# Fitting a helical minibinder to a DUF1824 protein

The starting design is a 66-residue minibinder that lays its first helix across the strands and neighbouring loops of a bacterial DUF1824 family protein. Its second helix and the loop that follows add contacts alongside.

Target sequence: MTETIATRPLSEAERRLAQWMLEQGGPAASSFLEQLACAEATMWRCACGCASFDFKVTGQPVAPPGVGLLGDFMVDEGADSYGVFIYQSDGILSGVEVYGLGGDAPKTLPEPQQLRPLPLGVLG

Starting design: NGAERERLFYEIIFALRRISHKFDGASPAQQAAYFALHEEFKPKLNMTADEKRDVLRRLEALLASL

Predicted complex (target, then binder):
């Protein structure tokens, strides 16, 4: 399996948001800040047009399938509220997902100050 | 039961994401199926565990077809 894939630099918005979420997610999440420092984005774009993105960490393989949540948040916009989480798989920083909580997933990333903890039970 | 609904929510999100990675190579019928399932799931925070299992099963079948 070739490990060479096309990548792009993280945007300023992507890097700021990922940094903040890892800092807020506790010690396990904070341990991934070293990987974030060496991370780019893959060229993948979600078919829905949302702002979700994949990481590619320099010197690591592409993260395998799987979800180990590192930080789990929401943005409260009433009917347009949405969730945001950052995750890893097999110890490799993997991606950031944005998704709708009643409407469409956002096409741009929130600023960190918009994030709130995801309330317990909101997804169940 | 609430934990099961939450687990299924994340599984559906990741199934959609995996299909999205293969979207450009999918047929028009497969692309339409993706959007139909995405629209079915998107507005339904109150979807039951059984409803979520049904959506997930259909997403997994679509993913396997790709």
């Amino acid at each position: 399996m070739t490990e060479t894939i096309a990548t792009r630099p993280l945007s300023e918005a992507e890097r700021r948001l990922a940094q903040w979420m890892l800092e807020q997610g506790g010690p396990a999440a904070s341990s991934f800040l070293e990987q974030l420092a060496c991370a780019e984005a893959t060229m993948w774009r979600c078919a829905c047009g949302c702002a979700s993105f994949d990481f590619k960490v320099t010197g690591q393989p592409v993260a395998p399938p799987g979800v180990g949540l590192l930080g789990d948040f929401m943005v409260d916009e009433g009917a347009d509220s949405y969730g945001v989480f950052i995750y890893q798989s097999d110890g490799i920083l993997s991606g950031v997902e944005v998704y709708g909580l009643g409407g469409d997933a956002p096409k741009t990333l929130p600023e960190p100050q918009q994030l709130r903890p995801l309330p317990l039970g909101v997804l169940g | 039961n609430g934990a099961e609904r939450e687990r299924l929510f994340y599984e559906i999100i990741f199934a959609l994401r995996r299909i999205s990675h293969k979207f450009d190579g999918a047929s028009p019928a497969q692309q339409a199926a993706y959007f139909a399932l995405h629209e079915e799931f998107k507005p339904k925070l109150n979807m039951t565990a059984d409803e979520k299992r049904d959506v997930l099963r259909r997403l997994e079948a679509l993913l396997a077809s790709l």

Every structure and change in binding described here is computed by a model, with nothing measured at the bench. Each mutant is made from the best design so far, the incumbent, and compared with it. Mutations are always in the binder and carry forward only when the mutant becomes the incumbent.

## Along the first helix

What does Ser20Tyr do to a serine that rests against target Trp44 and hydrogen-bonds to the backbone of target Ala47?

Result: The mutant ranks far lower, and the binder can no longer be placed reliably. A tyrosine ring probably needs more room than this target loop allows.

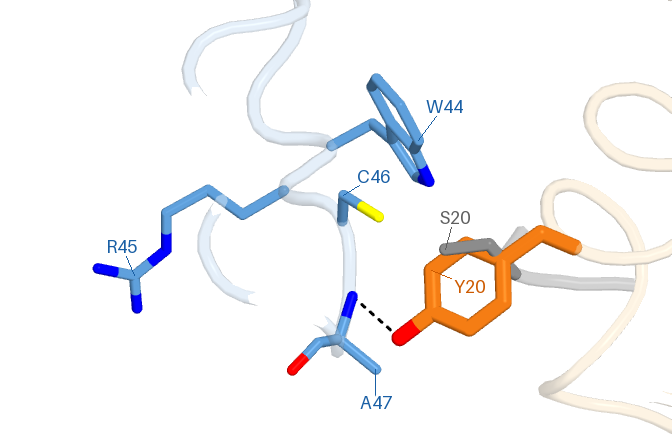
Ser20Tyr beside target Trp44 and Ala47, with the old side chain in gray, the new one in orange and target residues in blue. In every panel, a dashed line is a polar contact in that particular model; a bond that most other predictions lack is treated as absent in the text.

Arg5, near the start of the helix, touches target Gly124. What happens with Arg5Pro?

Result: Predicted affinity is about the same. Proline still touches Gly124. It usually disrupts helices, but may be tolerated this close to the beginning of one.

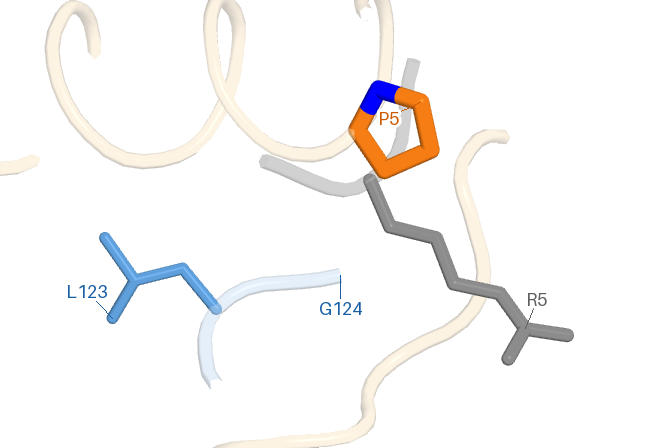
Arg5Pro near target Leu123 and Gly124.

Phe14 lies against target Val67, Phe85 and Tyr87. Arg17 forms salt bridges with target Asp54 and Glu97, leans on Trp44, and hydrogen-bonds to Tyr87 and the backbone of Phe53 and Val96. How does Phe14Met + Arg17Glu fare?

Result: Computed binding goes down. Methionine keeps the ring's partners and adds target Glu97, while glutamate loses the salt bridges and backbone bonds. A negative charge beside the target's acids is the likely problem, though the pair does not isolate it.

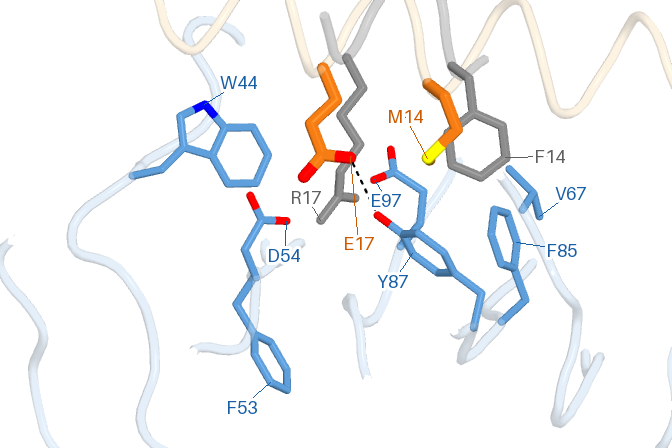
Phe14Met + Arg17Glu among target Asp54, Val67, Tyr87 and Glu97.

What about Phe14Met + Ser20Asp, which changes that same phenylalanine along with the serine beside target Trp44 and Ala47?

Result: The pair is predicted to boost binding and becomes the incumbent. Met14 trades target Phe85 for Pro65, and binder Tyr10 gains target Val67. Asp20 keeps the backbone bond, adds a hydrogen bond to target Trp44 and touches Cys46. From this mutant alone, either mutation could be responsible.

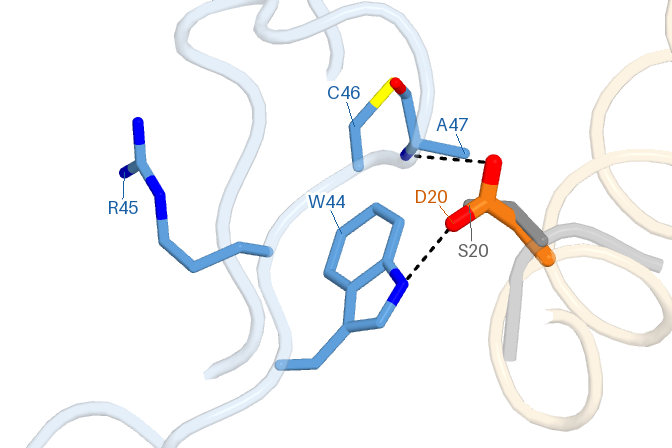
Ser20Asp against target Trp44, Cys46 and Ala47.

## The binder's loop and the helix face

Leu45, in the binder's loop, now touches target Val122. Does Leu45Met make a difference?

Result: The ranking hardly moves, so leucine stays. Methionine only grazes target Gly124, which suggests the Val122 contact contributes little.

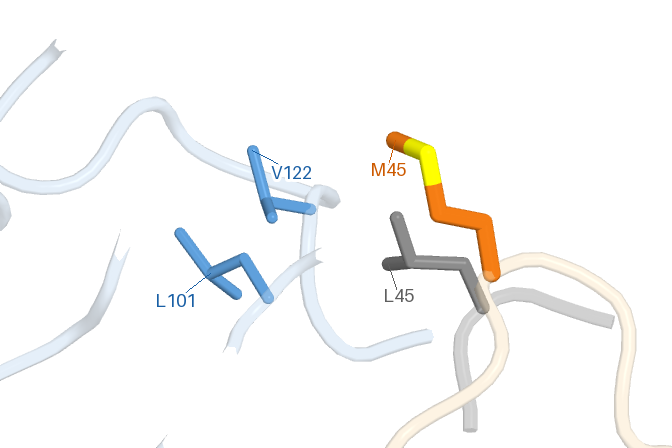
Leu45Met near target Leu101 and Val122.

Asp20 hydrogen-bonds to target Trp44 and the Ala47 backbone. What does Asp20Phe do there?

Result: Predicted affinity is far lower, and no dependable bound arrangement emerges. As with tyrosine, the ring probably crowds the target loop, and this side chain cannot donate or accept an ordinary hydrogen bond.

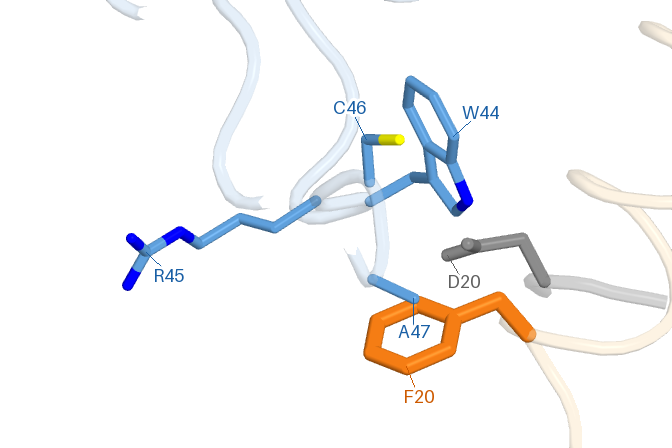
Asp20Phe beside the target loop from Trp44 to Ala47.

Tyr10 nestles among target Val67, Leu69, Phe85 and Leu123 and hydrogen-bonds to Asp72. His21 touches target Trp44 and hydrogen-bonds to Asp54. Where does Tyr10Trp + His21Leu rank?

Result: It ranks far lower. Both new side chains make nonpolar contacts, but the bonds to the aspartates vanish, and binder Arg17 loses its bond to the backbone of target Phe53. Lost polar pairing and tryptophan's bulk may both contribute.

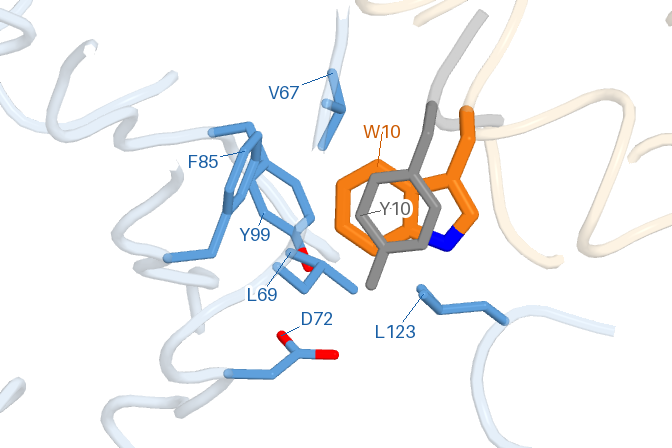
Tyr10Trp among target Leu69, Asp72, Phe85 and Leu123.

Binder Leu45 contacts target Val122, while Lys52, on the binder's third helix, just brushes target Leu123. What follows from Leu45Asp + Lys52Tyr?

Result: Computed binding is essentially unchanged, and the incumbent stays. Neither new residue holds a lasting contact, and binder Lys42 loses its salt bridge to target Asp104. These interactions appear to be dispensable.

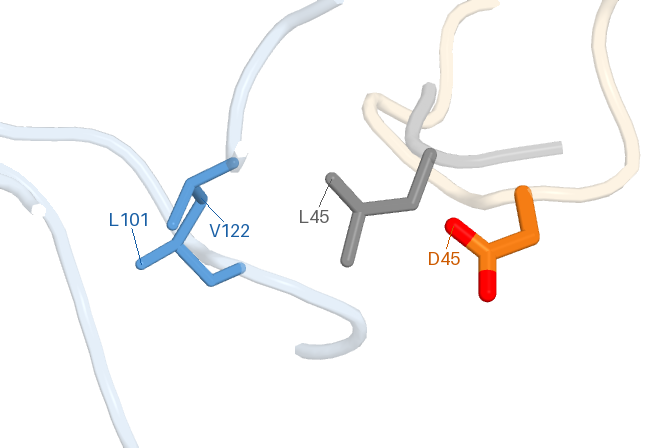
Leu45Asp near target Leu101 and Val122.

Gly2 scarcely reaches target Gly124, whereas Tyr10 has its nonpolar cluster and its bond to target Asp72. How does Gly2Tyr + Tyr10Met compare?

Result: It is predicted to diminish binding. Tyr2 finds target Leu120 and Gly121, but Met10 keeps only target Leu69 and Phe85. The losses at position 10 plausibly outweigh anything gained at the helix tip.

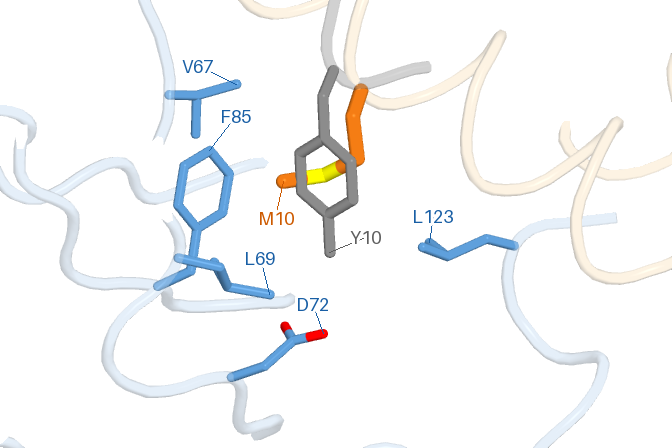
Tyr10Met with target Val67, Leu69, Asp72 and Phe85.

## The middle of the first helix

Met14 spans target Pro65, Val67 and Tyr87. What is the effect of Met14Val?

Result: Computed binding goes down sharply. Valine reaches only Val67, and binder Arg17 loses its packing against target Tyr87 and its bond to the Val96 backbone. A short, branched side chain seems to leave this patch underfilled and unsettle the arginine.

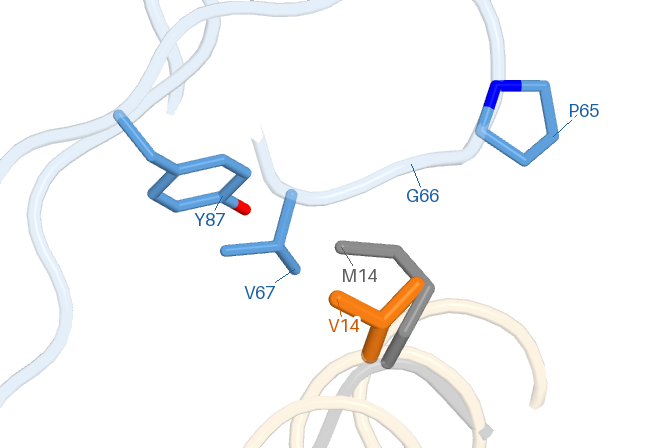
Met14Val facing target Pro65, Val67 and Tyr87.

Arg18 leans on target Pro65. How does the design respond to Arg18Met?

Result: Predicted affinity is higher, making this the new incumbent. Methionine keeps the Pro65 contact, and binder Leu45 gains target Leu123. An uncharged, greasy side chain may suit proline's nonpolar ring better.

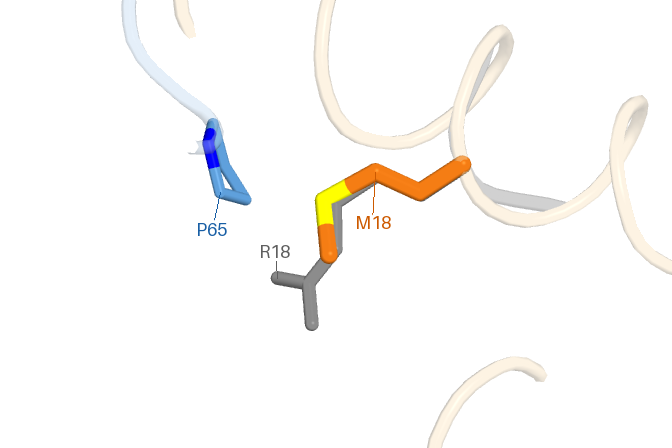
Arg18Met beside target Pro65.

Arg17 still pairs with target Asp54 and Glu97, and binder Leu45 touches target Leu101 and Leu123. What comes of Arg17Glu + Leu45Val?

Result: This mutant ranks far lower. Val45 keeps only Leu101, and Glu17 again faces like charges without arginine's backbone bonds. Since position 45 has tolerated other changes, the charge reversal is the likelier cause.

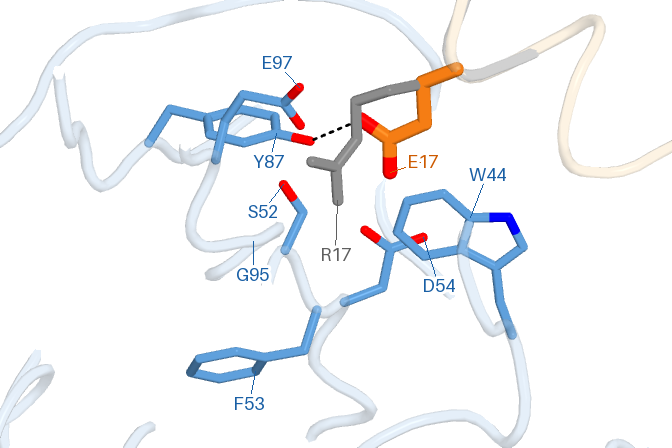
Arg17Glu among target Trp44, Asp54, Tyr87 and Glu97.

Asp20 contacts target Trp44, Cys46 and Ala47. What if Asp20Ser restores the original residue?

Result: Predicted affinity stays about level, and aspartate remains in the incumbent. Serine gives up Cys46 but hydrogen-bonds to both Trp44 and the Ala47 backbone. Either small polar residue seems to serve, which points to Met14 as the source of the earlier paired gain.

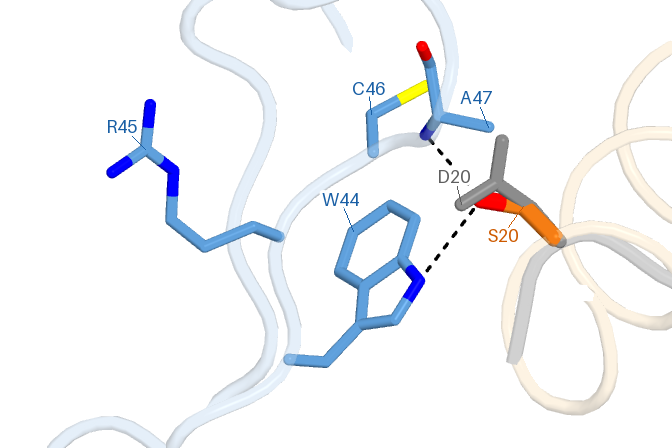
Asp20Ser against target Trp44, Cys46 and Ala47.

## Around the target's tail

Glu6 rests on target Leu123, near the end of that chain. Does reversing its charge with Glu6Arg matter?

Result: The mutant ranks about the same and is set aside. Arginine also touches Leu123, so the contact probably depends on the side chain's carbon stem more than its charge.

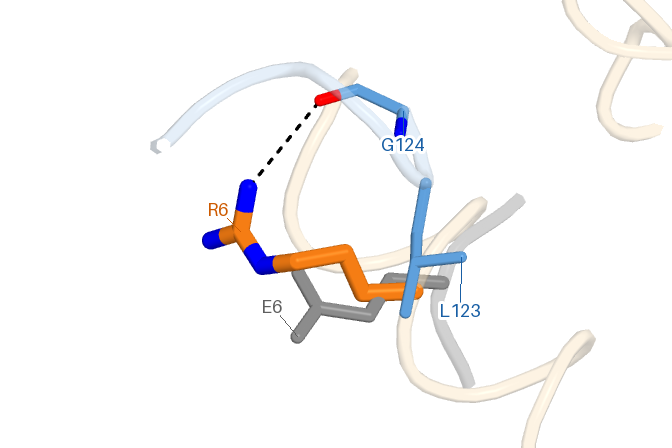
Glu6Arg near target Leu123 and Gly124.

Tyr10 touches target Leu123 and bonds to Asp72, while Asp20 holds target Trp44 and Ala47. How does Tyr10Trp + Asp20Tyr do?

Result: Computed binding goes far down, leaving no trustworthy model of the complex. Rings at position 20 have done this on their own, so tryptophan's share is unknown.

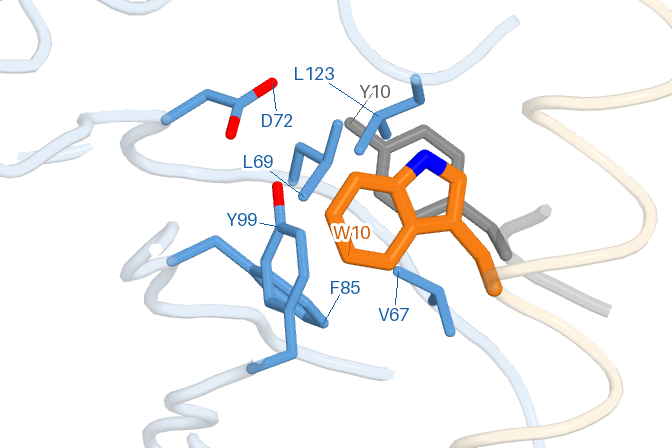
Tyr10Trp with target Leu69, Asp72, Phe85 and Leu123.

Phe9 sits against target Tyr99 and Leu123. What does Phe9Leu change?

Result: It is predicted to diminish binding greatly. Leucine keeps both partners, so its own contacts do not explain the drop. The ring may fit more snugly and steady its neighbours, since binder Met14, Lys44 and Leu45 all lose interactions without it.

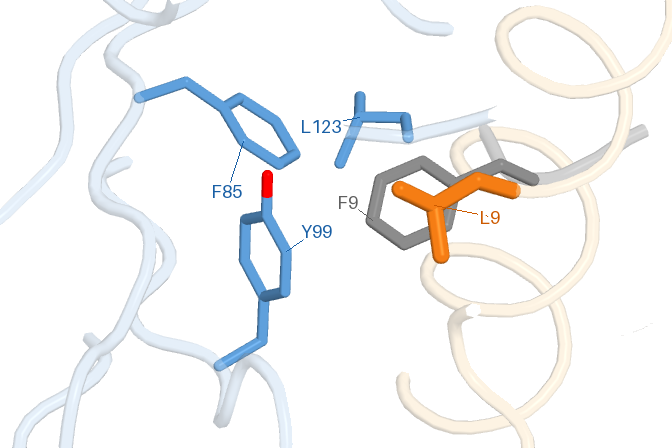
Phe9Leu among target Phe85, Tyr99 and Leu123.

Lys44, in the binder's loop, lies against target Tyr99 and hydrogen-bonds to the backbone of Gly100. What happens with Lys44Phe?

Result: The mutant ranks higher and takes over as incumbent. Phenylalanine gives up the hydrogen bond but touches both Tyr99 and Leu123, while binder Leu45 lets go of Leu123. The new ring shares its target partners with binder Phe9 and probably extends that hydrophobic cluster.

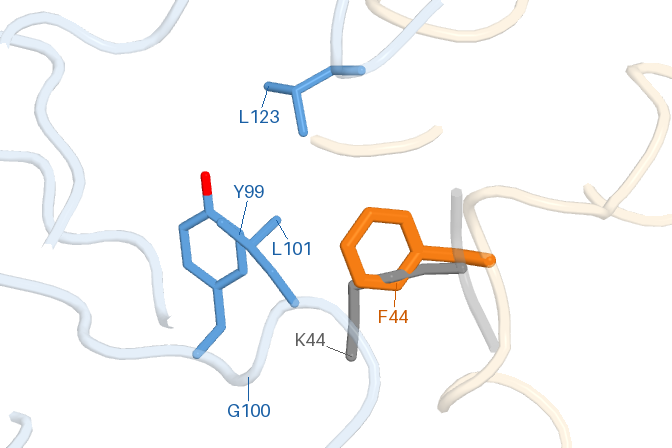
Lys44Phe beside target Tyr99, Gly100 and Leu123.

## The second helix and the target's Pro65 loop

Ala36, on the binder's second helix, has no persistent contact with the target. What does Ala36Ser bring?

Result: Computed binding holds about steady, and alanine stays. Serine makes no lasting contact either. Binder Phe35 and His38 pick up target Cys48, with no evident benefit.

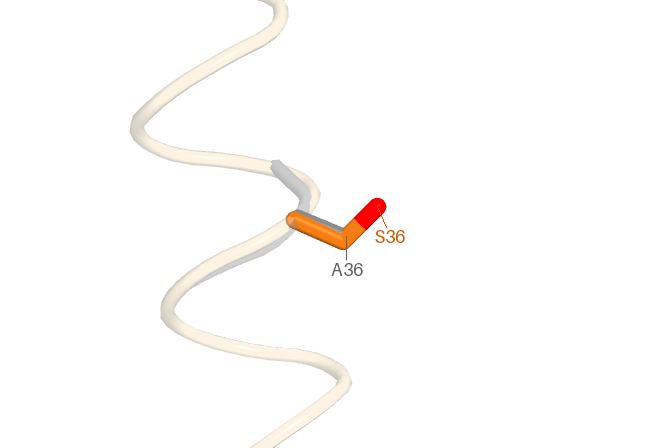
Ala36Ser, with no target residue close enough to draw.

Met14 now touches target Pro65, Gly66, Val67 and Tyr87. How does the reversion Met14Phe fare?

Result: Predicted affinity is lower. Phenylalanine touches the same residues, but binder Tyr10 loses target Val67. Flexible methionine may fill the patch while leaving the tyrosine room to settle, which supports crediting it with the earlier paired gain.

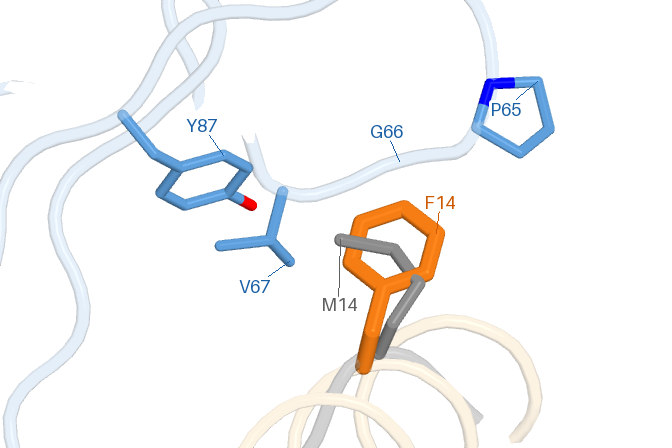
Met14Phe facing target Pro65, Gly66, Val67 and Tyr87.

## The whole interface

The best design carries Phe14Met + Arg18Met + Ser20Asp + Lys44Phe. It ranks far higher than the start, and its interface is predicted with confidence.

Final design: NGAERERLFYEIIMALRMIDHKFDGASPAQQAAYFALHEEFKPFLNMTADEKRDVLRRLEALLASL

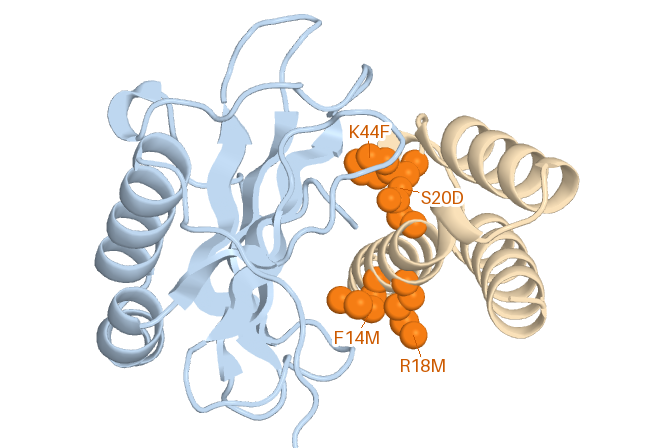
The final complex, with the target in pale blue, the binder in pale orange and the side chains that differ from the start as orange spheres.

The predictions favor a binder whose first helix carries the interface through positions 9, 10, 14, 17 and 20. Position 9 prefers phenylalanine to leucine against target Tyr99 and Leu123. Position 14 prefers long, flexible methionine to phenylalanine, and especially to valine. Position 20 needs a small hydrogen-bonding residue, serine or aspartate, beside target Trp44 and Ala47.

Tyrosine at 10 combines nonpolar packing with a bond to target Asp72, arginine at 17 complements target Asp54 and Glu97, and histidine at 21 also bonds to Asp54. All look worth keeping, though that evidence comes from paired mutations.

Around this core, the predictions reward hydrophobic side chains: methionine at binder position 18 and phenylalanine at 44. Binder positions 5, 6, 36, 45 and 52 appear more forgiving. The main things to avoid are an aromatic ring at 20, a negative charge at 17, and trimming the side chains at 9 or 14 to leucine and valine respectively.